# A Minibinder for a Fido Domain Protein, Substitution by Substitution

The surface covered by this binder lay mainly on two helices of the target, a Fido domain-containing protein from Noviherbaspirillum. It offered alanines and larger aliphatic side chains, interspersed with acidic residues.

Target sequence: MNLRSIDAEALLIACLDNVGDAATEPAYDSSRLQAALLYPVHIAASGRADVAAMTVAHARGIVEHQPFRGDNTHAALVSMELFLALNGWAVTAPRDAWENIVTRFAQNLCTHEELANWLRVNL

Starting binder, 74 residues: SRRERATRRFLRLLRRALRRSGGDPEAAFDMAMNLAVHAAATRGDLTLAEYRRLVRRFMAAHFDPGDWEGLFDR

The binder's first helix approached target I13 and the nearby E9, E25 and Y28. Its second helix crossed target A10 and A14 and the stretch from E81 to L86. All structures and binding outcomes here were predicted by computer; none was measured. Each variant was made from the template, meaning the best design so far, and its substitutions were kept only where stated.

## R20K+L35Y

Set against the template, R20K+L35Y was predicted to bind far more weakly. Binder R20 had formed salt bridges with target E9 and E25 and a hydrogen bond with Y28, while binder L35 had rested on target A10, I13 and A14. The variant could not be placed reliably. Tyrosine may have been too bulky, but its effect was not isolated.

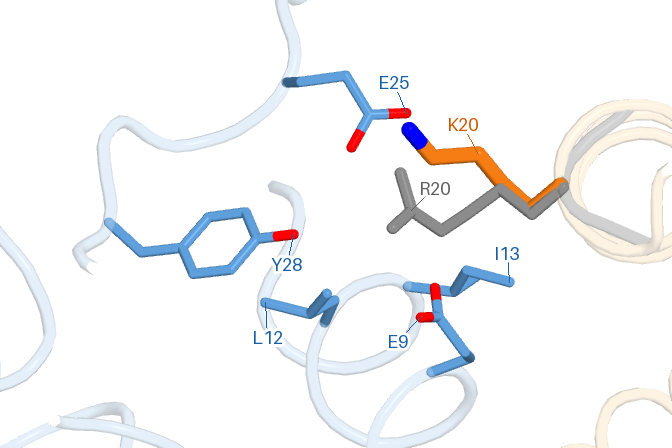
R20K laid onto the earlier pose near target E9, E25 and Y28, with the old side chain gray, the new one orange and target residues blue. Dashes in these pictures mark polar contacts in a single prediction; the text follows the consensus of the predictions, so the two can differ.

## L35E+R43E

The bottom line on L35E+R43E was much poorer predicted binding. Binder R43, in a loop, had only grazed target N18, whereas L35, on the binder's second helix, had covered a nonpolar patch. No dependable pose emerged. Burying a carboxylate is costly, which made L35E the likelier cause.

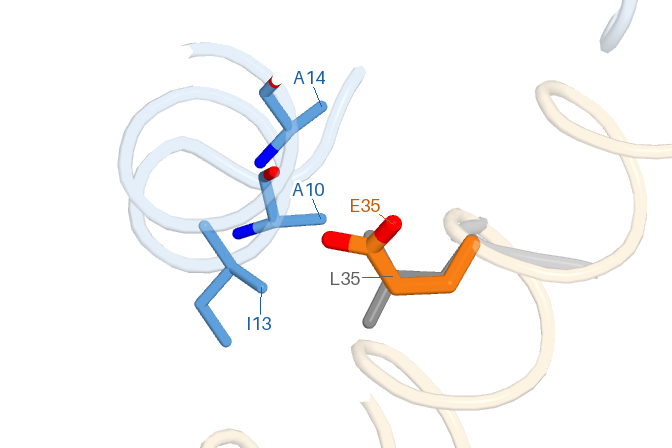
L35E laid onto the earlier pose, beside target A10, I13 and A14.

## R16F+R43T

With R16F+R43T, the binder's modelled hold loosened greatly. R16, on its first helix, had lain against target I13 and L16 and hydrogen-bonded to the A23 backbone. The binder now sat differently, with its F16 against target D7, A10 and L86 and its T43 making no lasting contact. The aromatic ring may have favored a competing arrangement.

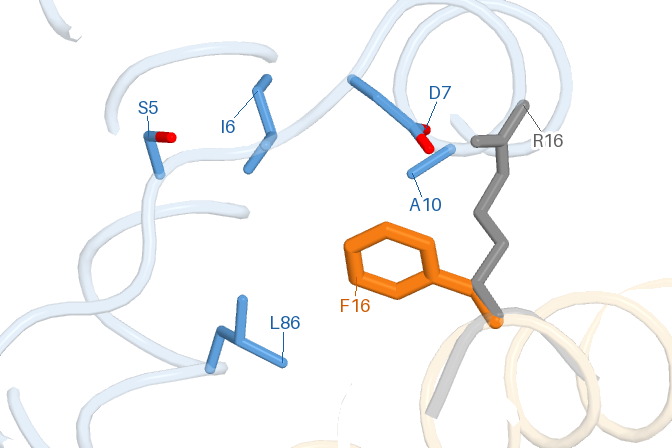
R16F near target D7, A10 and L86, with the old binder laid onto the new pose.

## R12H+A17L

Carrying R12H+A17L, the binder was expected to attach far less firmly. On its first helix, R12 had only brushed target G20 and D21, and binder A17 had skimmed target I13. The variant's placement was uncertain. Leucine may have lacked room, but such faint contacts did not settle the cause.

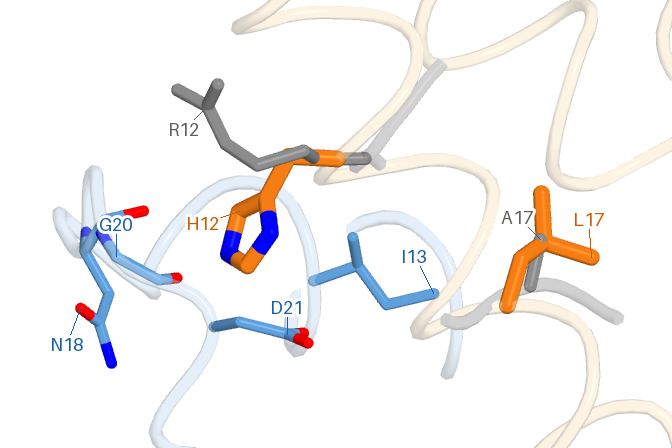
R12H+A17L near target I13, G20 and D21.

## H38F

For H38F, the computed verdict was a roughly equivalent binder. H38, on the binder's second helix, had touched target E81 and L82 and hydrogen-bonded to E81. Phenylalanine lost that bond but kept both neighbors and reached target A14 and V78. Added nonpolar packing plausibly offset the loss.

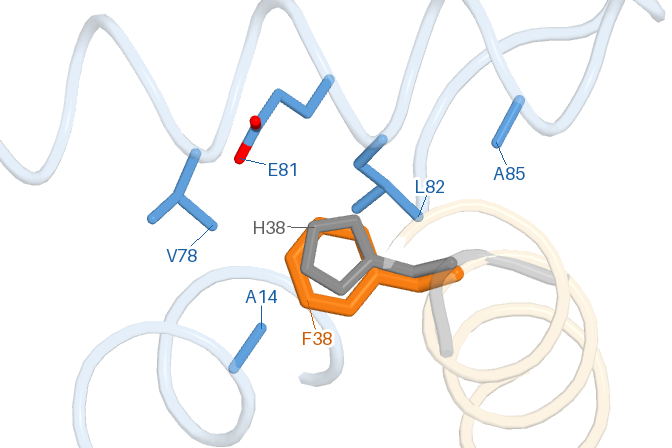
H38F among target A14, V78, E81 and L82.

## R3K+G70P

It was R3K+G70P that came next, and it gave a tighter predicted binder than the template. Neither binder position, in the first and fourth helices respectively, had steady target contact before or after, and binder A41 lost its contact with target A85. The contacts did not explain the gain, although proline can stiffen a backbone. Both substitutions entered the template.

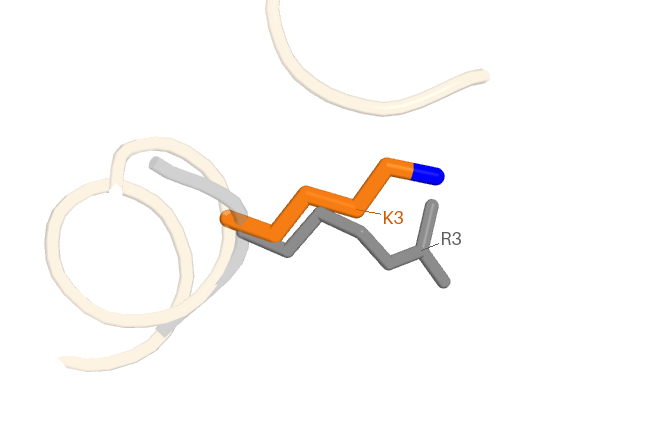
R3K, with no target residue close enough to be drawn.

## V37A

Compared with the new template, V37A was predicted to bind about equally. On the binder's second helix, alanine still met target A85 and L86, as valine had, and binder A41 regained target A85. A methyl group apparently sufficed here.

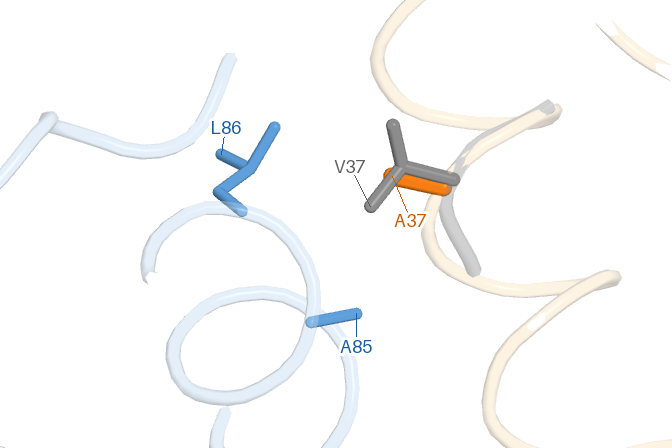
V37A beside target A85 and L86.

## A39L

The upshot of A39L was much poorer computed binding. Neither side chain at this second-helix position engaged the target steadily, but neighboring binder H38 lost its hydrogen bond to target E81. Since H38F had shed that bond harmlessly, leucine may instead have disturbed the binder's own packing.

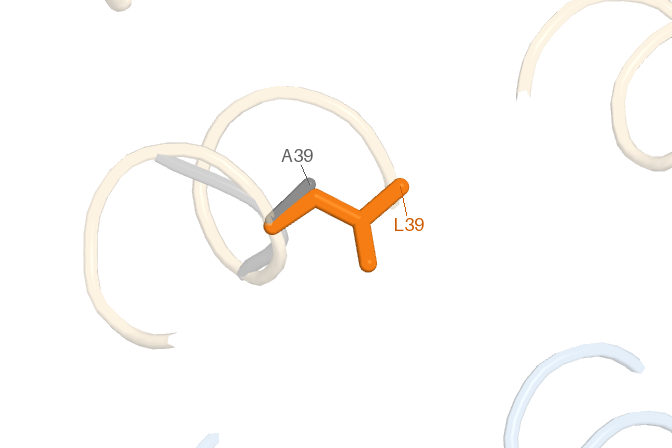
A39L, with no target residue near enough to appear.

## N34L

With N34L, the predicted grip on the target loosened sharply. N34, on the binder's second helix, had hydrogen-bonded to the backbone of target D7 while nestling among D7, A10, L82 and L86. The variant had no trustworthy pose. Leucine is similar in size but has no side-chain amide, suggesting that the polar bond helped position the helix.

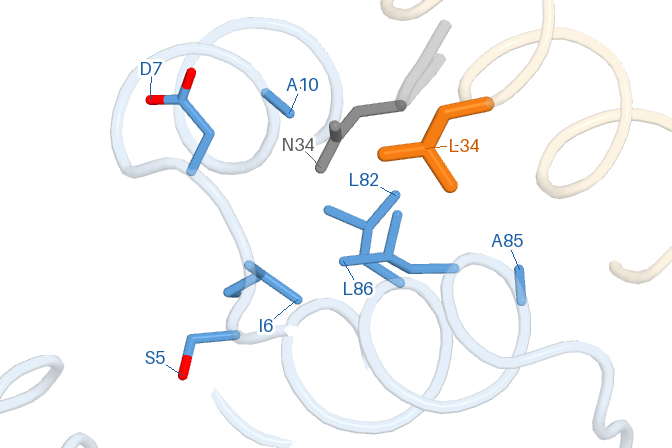
N34L among target D7, A10, L82 and L86.

## R20Y

Bearing R20Y, the binder was modelled as attaching much less firmly. In the template, binder R20 had paired with target E9, touched I13 and hydrogen-bonded to Y28. Tyrosine instead lay against target E9, L12, I13 and E25, hydrogen-bonding to E25, while binder N34 stopped packing against target D7. The rigid ring may have shifted the binder, outweighing its new contacts.

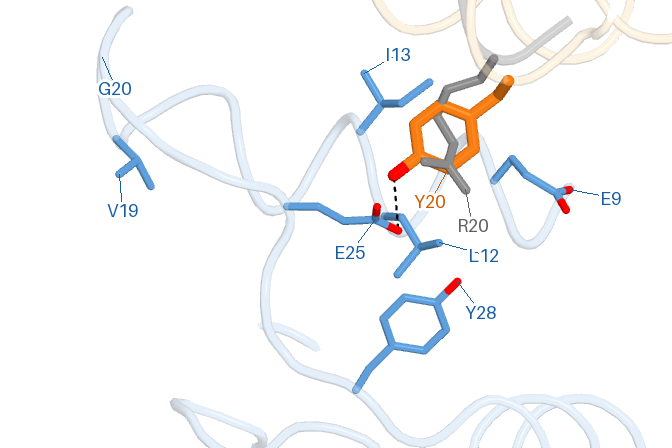
R20Y near target E9, L12, I13, E25 and Y28.

## L13S+N34F

For L13S+N34F, the predicted verdict was a severely impaired binder. At binder position 13, on the first helix, serine traded packing against target I13 for a hydrogen bond to target D17. Binder F34 touched target D7, A10 and L86 but lost the backbone bond and the contact with L82. Binder L35 and V37 also parted from target A10 and L86, respectively. The N34L result pointed toward position 34, though serine may have contributed.

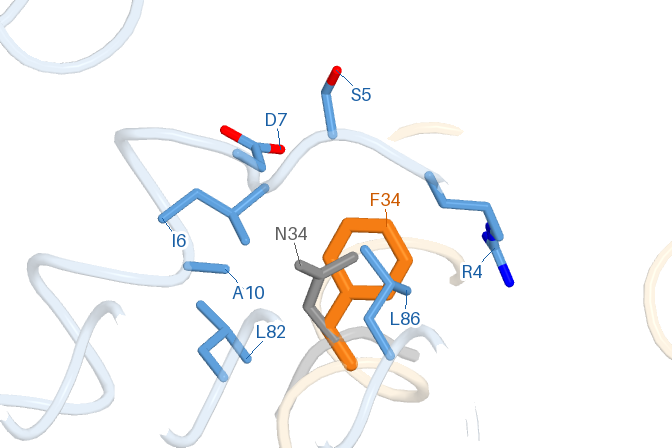
N34F near target D7, A10, L82 and L86.

## D30E

It was D30E that was evaluated next, and its predicted binding was about as tight as the template's. D30, on the binder's second helix, had sat near the like-charged target D7. Glutamate packed against D7 but kept the negative charge, perhaps explaining why little changed.

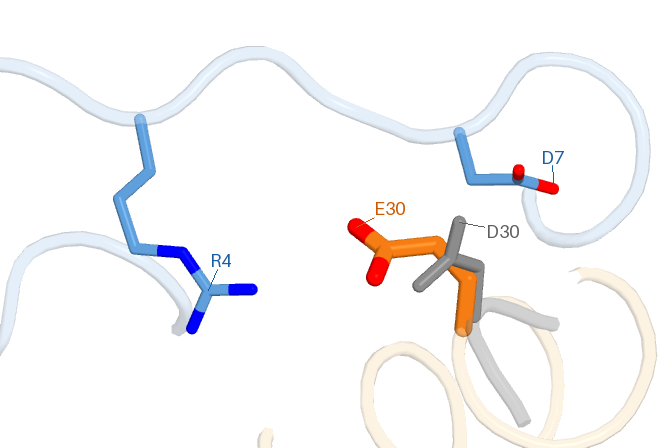
D30E beside target R4 and D7.

## R16A+R19A

Weighed against the template, R16A+R19A bound about the same in the prediction. Binder A16 still touched target I13, and binder position 19 had no persistent contact in either form. Neither arginine appeared essential.

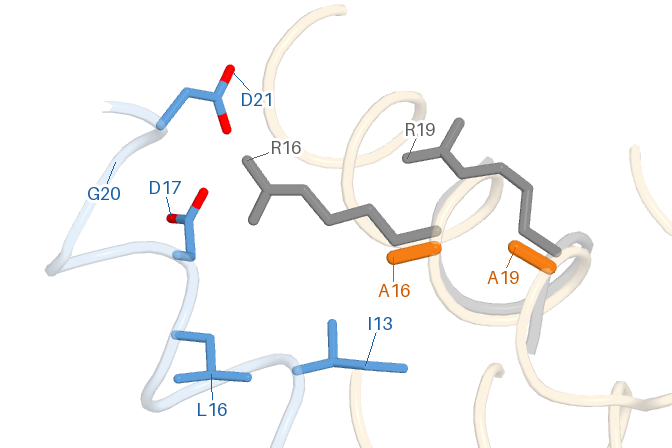
R16A+R19A near target I13, L16, D17 and D21.

## M31H+L35F

The bottom line on M31H+L35F was far poorer modelled binding. On the binder's second helix, M31 had leaned on target E9, and binder L35 on target A10, I13 and A14. No reliable placement was found. Rings may have fitted this close-packed surface badly, but neither substitution was tested alone.

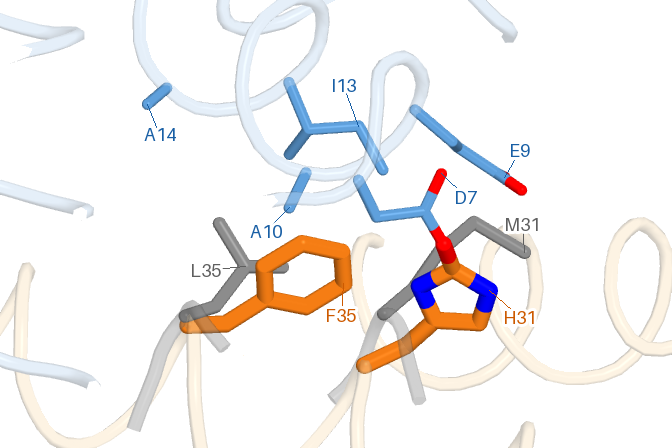
M31H+L35F near target E9, A10, I13 and A14.

## L13K

With L13K, the binder's computed hold was essentially unchanged. Lysine kept leucine's contact with target I13, presumably through the hydrocarbon stem that serine had lacked. Binder R15 gained a salt bridge to target D21, and binder R12 and A41 met target G20 and A85, respectively, without net benefit.

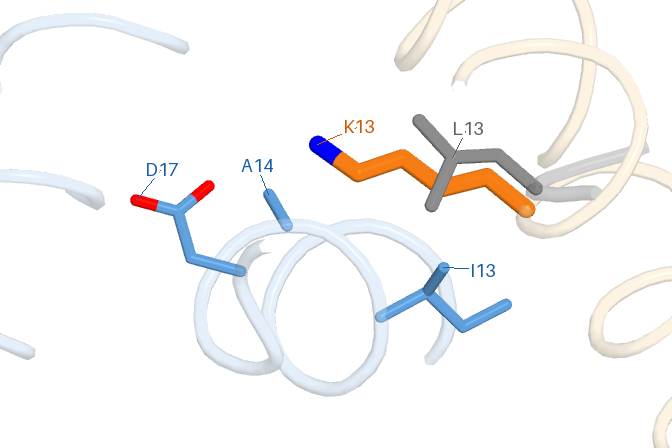
L13K beside target I13, A14 and D17.

## R20M

Carrying R20M, the binder was expected to attach about as firmly as the template. Methionine gave up the salt bridge to target E9 and the hydrogen bond to Y28, but lay against target E9, I13 and V19. Flexible packing seemingly compensated where tyrosine's ring had not.

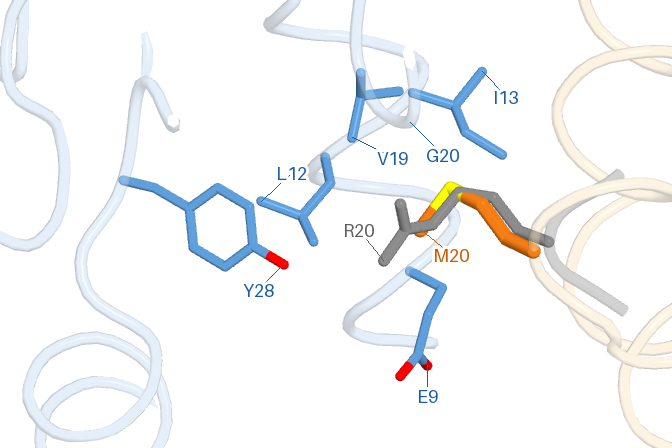
R20M near target E9, I13, V19 and Y28.

## M31I

For M31I, the computed verdict was an improved binder. Isoleucine kept methionine's contact with target E9 and added target A10, while binder R20 gained packing against target E9. The compact, branched side chain probably fitted more snugly beside the small alanine. M31I joined the template.

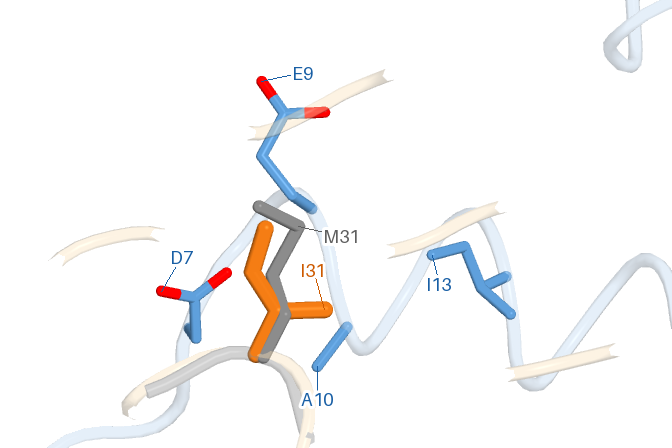
M31I beside target D7, E9, A10 and I13.

## The resulting design and its target

The best design overall was R3K+M31I+G70P, predicted to bind far better than the starting binder, with a confidently modelled interface.

Final sequence: SRKERATRRFLRLLRRALRRSGGDPEAAFDIAMNLAVHAAATRGDLTLAEYRRLVRRFMAAHFDPGDWEPLFDR

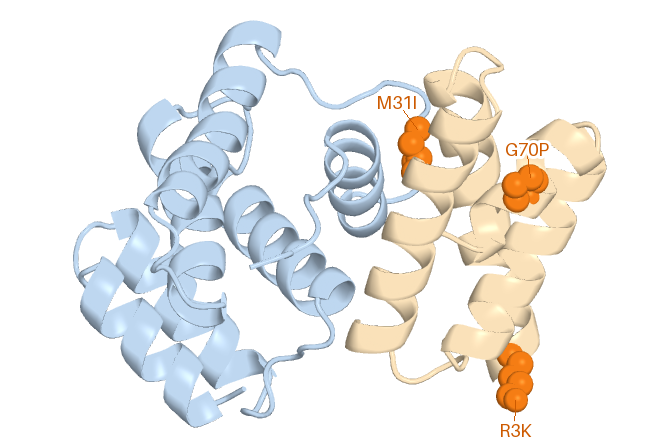
The whole final complex, with the target pale blue, the binder pale orange and the R3K, M31I and G70P side chains as orange spheres.

On the binder's second helix, the predictions favored aliphatic side chains around a polar anchor: I31 against target E9 and A10, binder L35 over target A10, I13 and A14, and binder N34 bonded to the target's D7 backbone. Facing target E81 to L86, binder position 37 accepted valine or alanine, and position 38 histidine or phenylalanine.

On the first helix, they favored covering target I13, with leucine or lysine at binder position 13 and a long, flexible arginine or methionine at 20. In the final model, binder R9, R12 and R16 formed salt bridges with target D17, D21 and E25, respectively, although R16 had earlier been dispensable. Away from the interface, binder K3 and P70 were favored as a pair.

The predictions argued against nonpolar replacements at binder position 34, tyrosine at 20 and leucine at 39. Aromatic or acidic residues at 35, along with R16F+R43T and R12H+A17L, also looked best avoided, though that evidence came only from paired substitutions.